Designing a minibinder against a KEOPS subunit

The target was a subunit of the KEOPS complex from Thermoprotei, or possibly one domain of that subunit. Its binding site combined an exposed strand, beginning at the N-terminus, with the face of a neighbouring helix.

The target sequence: MRFSVIINLGLDDVDTAKAVSNALRPDDTDVPEGFSLKNYVINNSLIYVVNAVIDDSKKILTLNNVVDDILRHIILALSSIKSSR

The starting binder, 93 residues long: NKEEVVGDVNGLISLSIDGDDVKIIIRLPSGKSPDEMTPEEKEEFQRKLLELLRNNPDKSLIIIIDADPDFDYKKIIEFLDLLAKPVIEFLEQ

Predicted complex (target, then binder):
């Protein structure tokens, strides 16, 4: 079964969205088998896409961990950008 | 392709069929959190999702999380945990 989790985060401006996007570039060597991670910017929004093939209960837990990690990194990136301004 | 809405929880979580996808939309507007779902609402959502997956076994599942910068990530993770049971039941049958 194919899953897509799409995080659409509306930010204050395009420069903030680009800064978060750059801070979050996924490391391809750490992506679980059957998972694809990418992000991009449209206007003021950061779009983070997780695609996965889910064929057992273990991969559901993996998906939740992947999304949790992405969300934690987004929070850290936003905090870092706010502190450097 | 016509989007067909199958379920809705407080206008913040919608369940629909959209072309080749079963679609779930979670809306987390700025300065607001979705109301906590009751155990009865969670079970009803899980039943509707499982029924939808069983009736559309060849479709993909798309989960869209529409959030502002002050999002409550804990609520997002709690919602994703809610999906596990119906997805597992669908895969095991």
């Amino acid at each position: 079964m194919r899953f897509s989790v799409i995080i659409n985060l509306g930010l204050d401006d395009v420069d903030t969205a680009k800064a978060v996007s750059n801070a979050l570039r996924p490391d391809d060597t750490d992506v679980p088998e059957g998972f694809s991670l990418k992000n991009y910017v449209i206007n003021n929004s950061l779009i983070y896409v997780v695609n996965a093939v889910i064929d057992d209960s273990k991969k559901i837990l993996t998906l939740n961990n992947v999304v949790d990690d992405i969300l934690r990194h987004i929070i850290l990136a936003l905090s870092s950008i706010k502190s450097s301004r | 392709n016509k989007e067909e809405v199958v379920g809705d929880v407080n206008g913040l979580i919608s369940l629909s069929i959209d072309g080749d996808d079963v679609k779930i939309i979670i809306r987390l507007p700025s300065g607001k959190s979705p109301d906590e779902m009751t155990p009865e609402e969670k079970e009803e959502f899980q039943r509707k999702l499982l029924e939808l997956l069983r009736n559309n076994p060849d479709k993909s599942l798309i989960i869209i999380i529409d959030a502002d910068p002050d999002f409550d990530y804990k609520k997002i993770i709690e919602f994703l945990d809610l999906l596990a049971k119906p997805v597992i039941e669908f895969l095991e049958q």

The binder's fourth strand paired with target residues Arg2 to Gly10 through backbone hydrogen bonds. Its second helix lay along the target surface from Ser57 to Ile75, and a loop between these two elements carried binder Phe71. Each round made one or more changes to the parent sequence, meaning the best design so far, and was compared with it. All structures and binding outcomes here were computed, not observed in experiments.

Round 1 changed binder Gly19 to Phe, Ser30 to Pro and Leu49 to Phe, and predicted binding was essentially unchanged. The first two sat in loops and the third in the first helix. None made lasting contact with the target before or after, which probably explains the lack of effect. The parent sequence was kept.

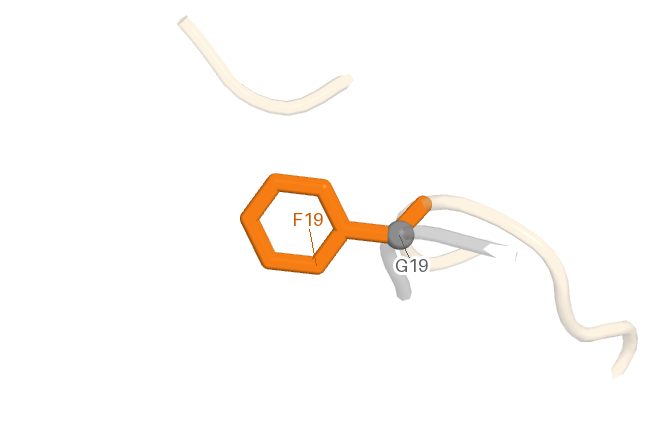
Binder Gly19 to Phe, with no target residue near enough to draw; close-ups show the old side chain in gray, the new one in orange and target residues in blue. Dashes in these pictures mark polar contacts in a single prediction; the text goes by what most predictions agree on, which may be fewer bonds.

Round 2 changed Ile65 to Arg, Leu80 to Glu and Asp81 to His, giving a far poorer predicted binder that was discarded. On the pairing strand, Arg65 kept the backbone hydrogen bonds but lost the packing against target Ile7. In the second helix, Glu80 still touched target Val67 but brought a negative charge close to target Asp68, and His81 lost a hydrogen bond to target Asn64. Placing charges on hydrophobic packing positions was a likely cause, though the blame could not be divided.

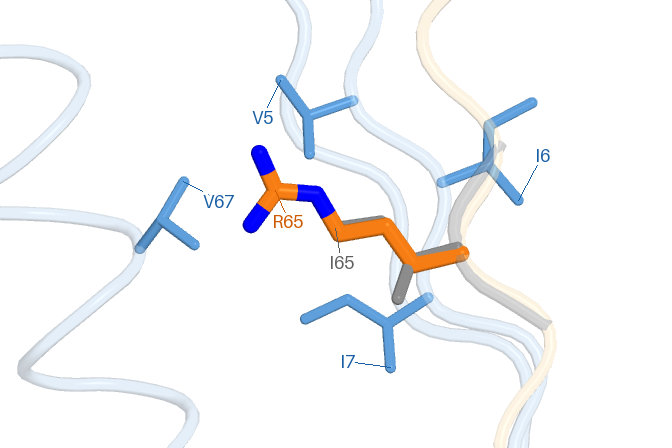
Binder Ile65 to Arg, with target Val5, Ile6, Ile7 and Val67.

Round 3 changed Asp66 to Asn, and the design scored above the parent sequence. On the pairing strand, Asp66 had only grazed target Asn8, whereas Asn66 formed a hydrogen bond with it. An amide can both donate and accept hydrogen bonds and is cheaper to remove from water than a carboxylate, which may explain the gain. Elsewhere, binder Glu92 gained a hydrogen bond to target Ser57, while binder Asp81 lost its bond to target Asn64. This design became the parent sequence.

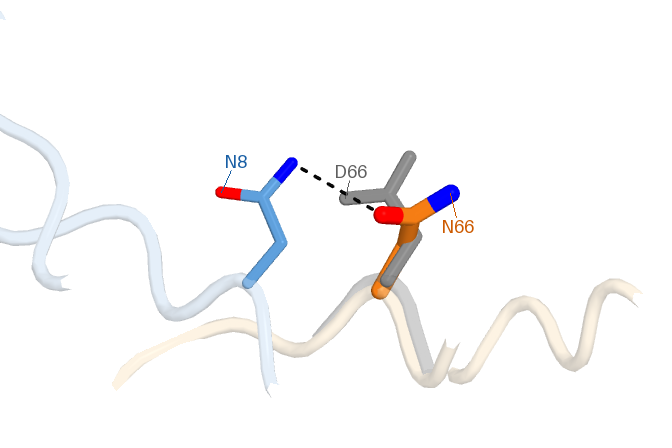
Binder Asp66 to Asn, with target Asn8.

In round 4, Ile77 to Arg, Leu80 to Phe and Glu92 to Lys were together predicted to destabilize the complex. All lay in the second helix. Arg77 hardly reached target Asp68, against which the isoleucine had packed, so the opposite charges formed no salt bridge. Lys92 gave up the hydrogen bond and packing with target Ser57. Phe80 added target Val5 to its contact with Val67, but any benefit was apparently outweighed, and the set was dropped.

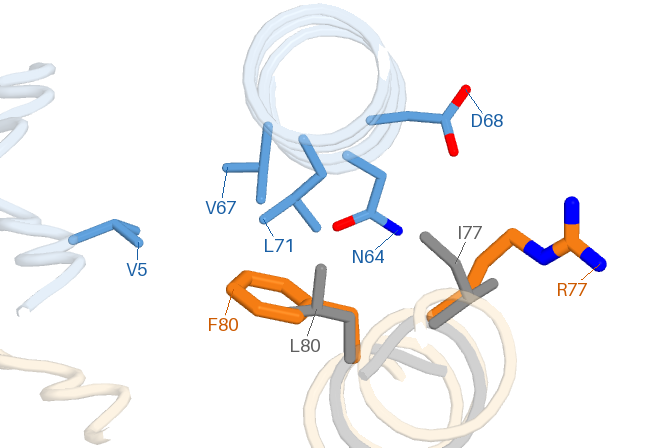
Binder Leu80 to Phe and Ile77 to Arg, with target Val5, Asn64, Val67, Asp68 and Leu71.

Round 5 changed Leu91 to Phe and scored level with the parent sequence. Near the end of the second helix, the leucine had rested on target Ser57 and Ile60. The ring kept those partners and extended to target Phe3, Ile54, Asp55 and Asp56. The contacts did not explain why this broader coverage brought no gain, and Leu91 stayed.

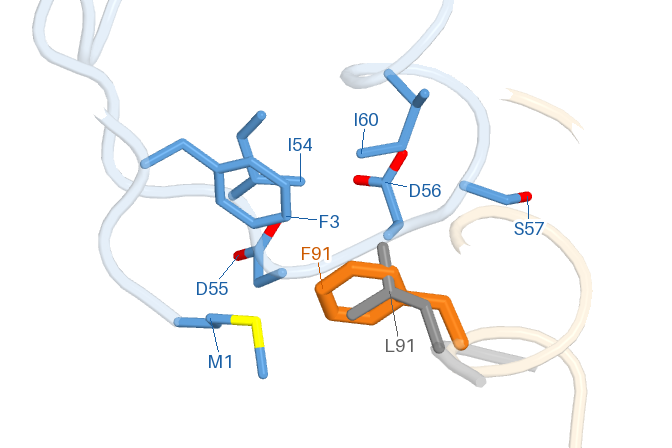
Binder Leu91 to Phe, with target Met1, Phe3, Ile54, Asp55, Asp56, Ser57 and Ile60.

In round 6, Ala67 to His was predicted to diminish binding. At the end of the pairing strand, the histidine preserved the backbone hydrogen bonds to target Asn8 and Gly10 and added packing on target Leu9, while binder Pro69 lost contact with target Leu11. A bulky, polar ring may have fitted badly beside the leucine and disturbed the following loop. Ala67 was retained.

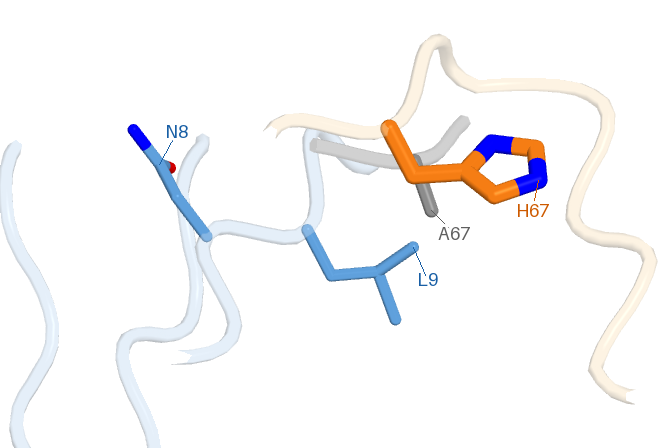
Binder Ala67 to His, with target Asn8 and Leu9.

Round 7 combined Ile13 to Val, Tyr73 to Pro and Leu91 to Phe, with no clear effect on predicted binding. Position 13, in the second strand, was away from the interface, and Phe91 again spread over the target. Early in the second helix, Pro73 lost the tyrosine's hydrogen bonds to target Asp68 and Arg72 but still packed on target Leu71 and Ile75. Those bonds therefore seemed dispensable, although compensation by the other changes could not be excluded. None was carried forward.

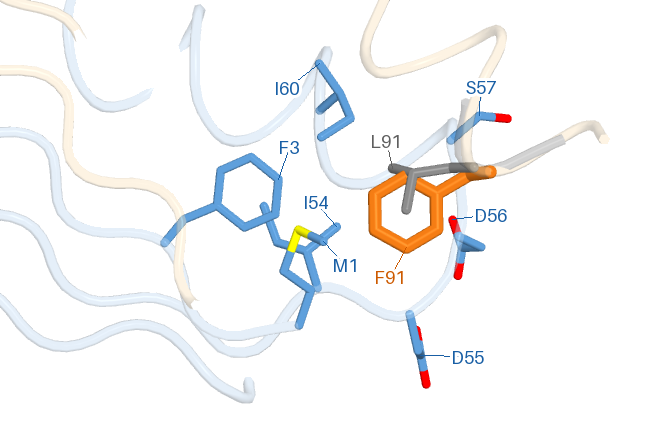
Binder Leu91 to Phe, with target Met1, Phe3, Ser57, Ile60 and neighbouring residues.

Round 8 changed Phe71 to Met and produced a poorer predicted binder. From its loop, the phenylalanine had packed against target Leu9, Leu71, Ile74 and Ile75, bridging strand and helix. Methionine held on to target Leu71 alone. A broad, rigid ring probably filled this hydrophobic patch better than a slender, flexible chain, and Phe71 remained.

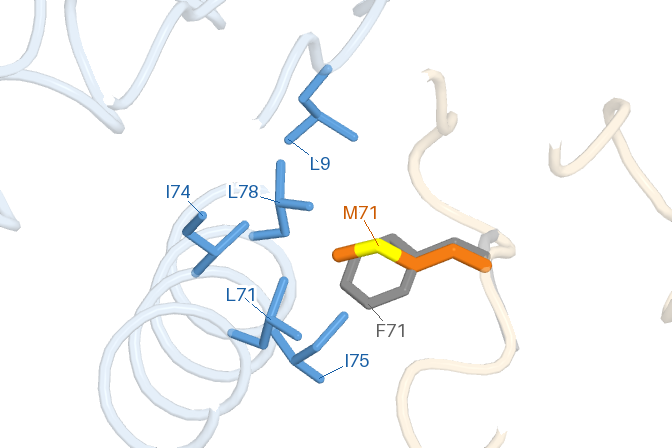
Binder Phe71 to Met, with target Leu9, Leu71, Ile74, Ile75 and Leu78.

In round 9, binder Leu61 to Phe was predicted neither to boost nor to diminish binding. This strand residue kept its backbone hydrogen bonds with target Arg2 and Ser4 and its packing on target Phe3, and it added target Met1. Meanwhile, binder Leu91 slipped off target Ser57 and Ile60. There appeared to be room for a ring but no net advantage, so the leucine stayed.

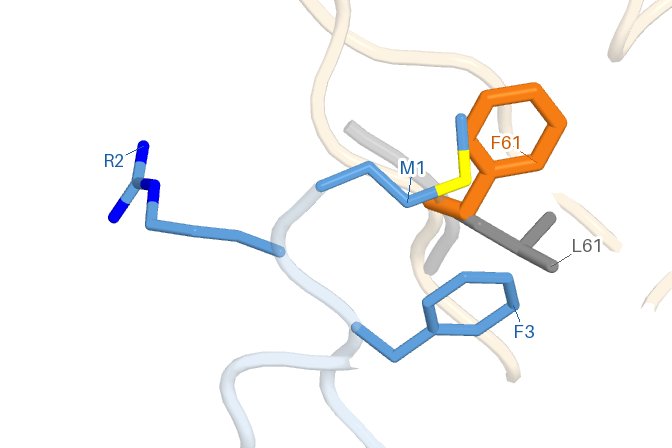
Binder Leu61 to Phe, with target Met1, Arg2 and Phe3.

Round 10 changed Phe90 to Leu, and the design scored about the same as the parent sequence. Both side chains, late in the second helix, packed on target Met1. This suggested that the contact did not require an aromatic ring. The change was not adopted.

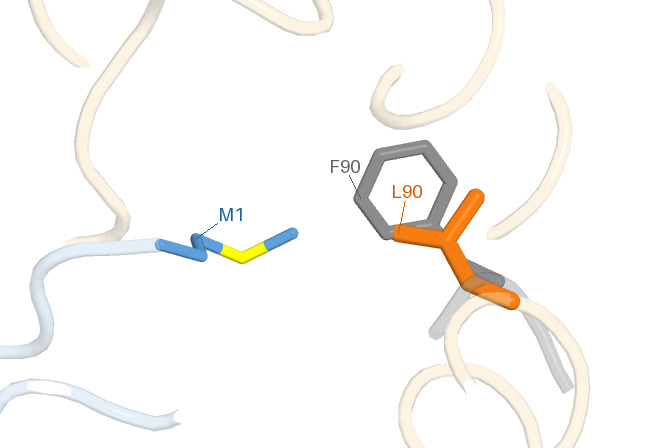
Binder Phe90 to Leu, with target Met1.

Round 11 changed Lys59 to Arg, Ser60 to Ile and Ala84 to Arg, and the design scored far below the parent sequence. Loop position 59 only brushed the target with either residue, and strand position 60 packed on target Arg2 before and after. In the second helix, Ala84 had sat just within reach of target Ile60 and Asn64, whereas Arg84 pressed on that isoleucine. Binder Leu91 also lost its contacts with target Ser57 and Ile60. A long, charged side chain may have crowded the helices, but it was never tested alone. All three changes were discarded.

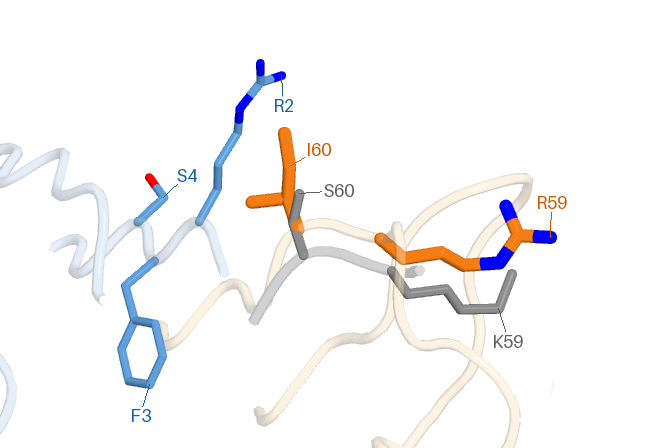
Binder Ser60 to Ile and Lys59 to Arg, with target Arg2, Phe3 and Ser4.

In round 12, Pro69 to Ala, Ile77 to Met and Val87 to Ala were together predicted to stabilize the complex. Loop residue Pro69 had packed on target Gly10 and Leu11, while Ala69 made a backbone hydrogen bond with Gly10. Proline lacks an amide hydrogen, so replacing it plausibly let the strand pairing extend. In the second helix, Met77 reached target Asn64 as well as Asp68, and the smaller Ala87 still packed on target Phe3 and Ile60. No single change could be credited, and all three entered the parent sequence.

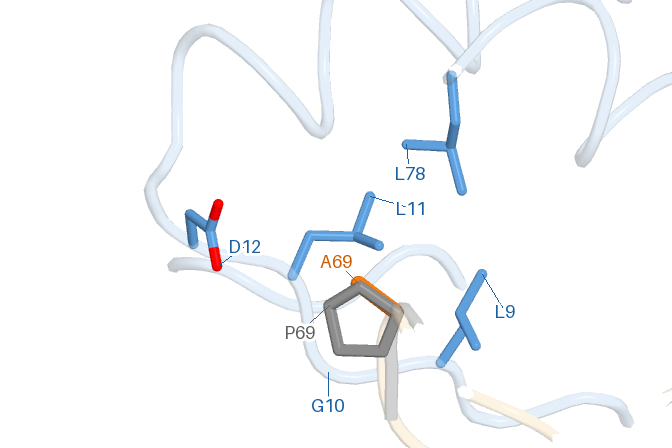
Binder Pro69 to Ala, with target Leu9, Gly10, Leu11, Asp12 and Leu78.

Round 13 changed binder Leu61 to Ile, Ile65 to Leu and Ile88 to Phe, yielding a poorer predicted binder. The strand kept its backbone hydrogen bonds, with Ile61 adding target Met1 and Leu65 adding target Val5. In the second helix, Phe88 added target Leu61. However, binder Leu53, Ser60 and Met77 lost their packing on target Met1, Arg2 and Asn64, respectively. The new shapes may have shifted the fit, but the contacts singled out no cause. The set was dropped.

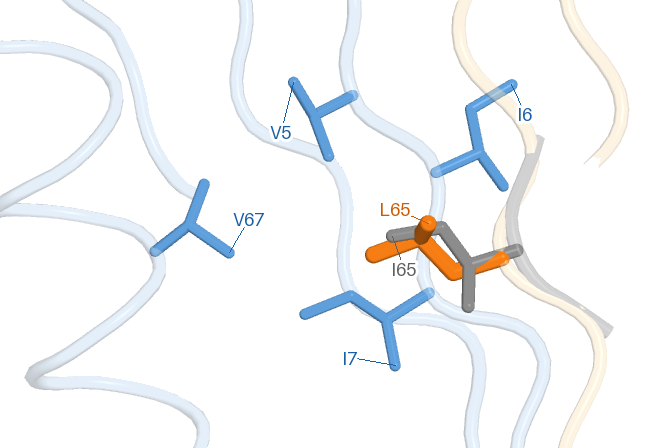
Binder Ile65 to Leu, with target Val5, Ile6, Ile7 and Val67.

In round 14, Ile62 to Val left predicted binding about where it was. The isoleucine had lightly touched target Ser4 and Ile6, and the valine packed on Ser4. Both are beta-branched residues that suit a strand, which may be why they were interchangeable. Ile62 was kept.

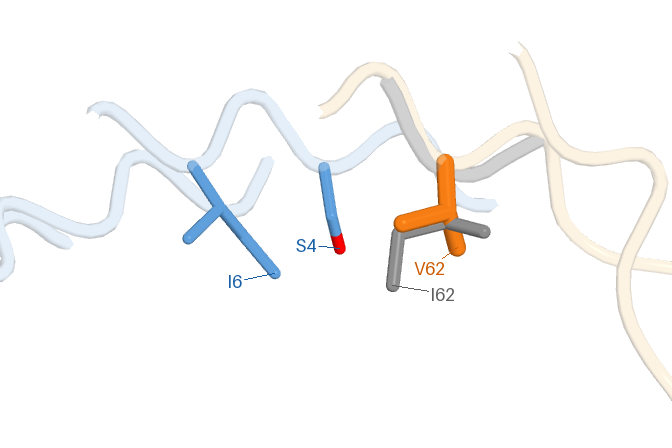
Binder Ile62 to Val, with target Ser4 and Ile6.

Round 15 brought together Ile62 to Val, Ile76 to Val and Leu91 to Phe, and scored on a par with the parent sequence. Val62 and Phe91 made much the same contacts as when tried singly. In the second helix, Val76 still packed on target Leu71, suggesting that the shorter side chain was sufficient. The parent sequence stood.

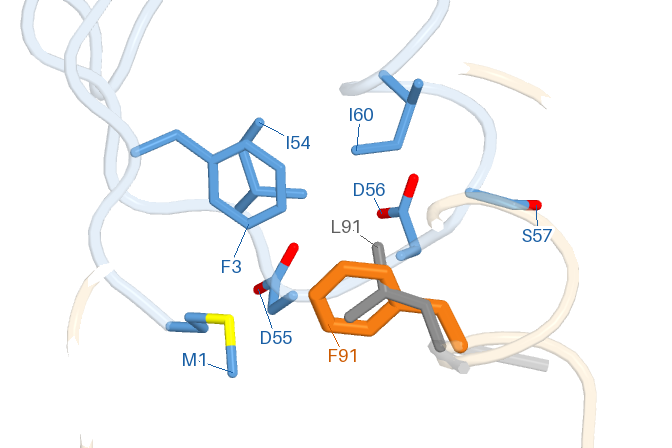
Binder Leu91 to Phe, with target Phe3, Ile54, Asp56, Ser57, Ile60 and neighbouring residues.

Round 16 changed Ala69 to Lys, which was predicted to leave the stability of the complex about the same. The lysine kept the backbone hydrogen bond with target Gly10 and lay against target Asp12 without an evident salt bridge. The backbone thus seemed to matter more than the side chain at this loop position. Ala69 stayed.

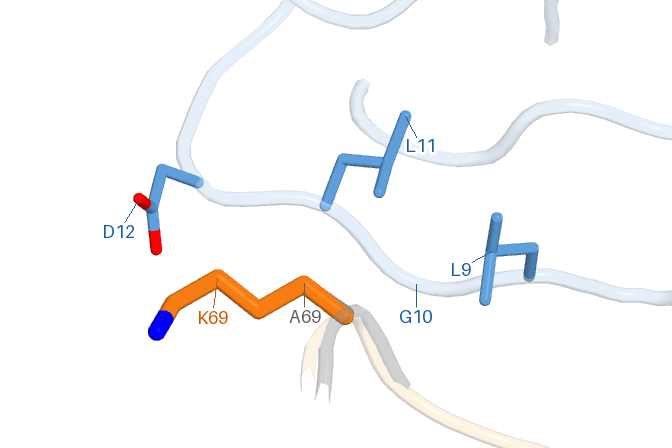
Binder Ala69 to Lys, with target Leu9, Gly10, Leu11 and Asp12.

The best design overall came from round 12 and carried Asp66 to Asn, Pro69 to Ala, Ile77 to Met and Val87 to Ala. It was a far better predicted binder than the start, and its interface was modelled with confidence.

The final sequence: NKEEVVGDVNGLISLSIDGDDVKIIIRLPSGKSPDEMTPEEKEEFQRKLLELLRNNPDKSLIIIINADADFDYKKIMEFLDLLAKPAIEFLEQ

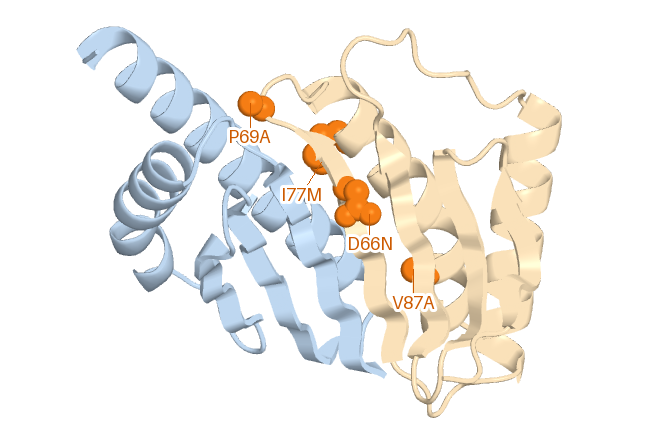
The whole final complex, with the target in pale blue, the binder in pale orange and side chains that differ from the start as orange spheres.

For this target, the predictions favored a strand paired with target Arg2 to Gly10, with hydrophobic side chains at binder positions 61, 63 and 65. They preferred Asn at binder position 66, facing target Asn8, a small Ala at 67, and Phe at 71 on the patch formed by target Leu9, Leu71, Ile74 and Ile75. At binder position 69, Ala and Lys both allowed a backbone bond to target Gly10 that Pro had not made.

Along the binder's second helix, the favored design placed Met77 against target Asn64 and Asp68, Leu80 against Val67, and Ala87, Ile88 and Leu91 around target Ile60, with Glu92 bonded to target Ser57. Binder positions 62, 76, 90 and 91 tolerated other hydrophobic residues without predicted gain. The clearest changes to avoid were His at 67 and Met at 71. Charges at 65, 77, 80 and 84 also looked unfavorable, although each was tried only alongside other changes. Additional contacts alone were no guarantee of better predicted binding.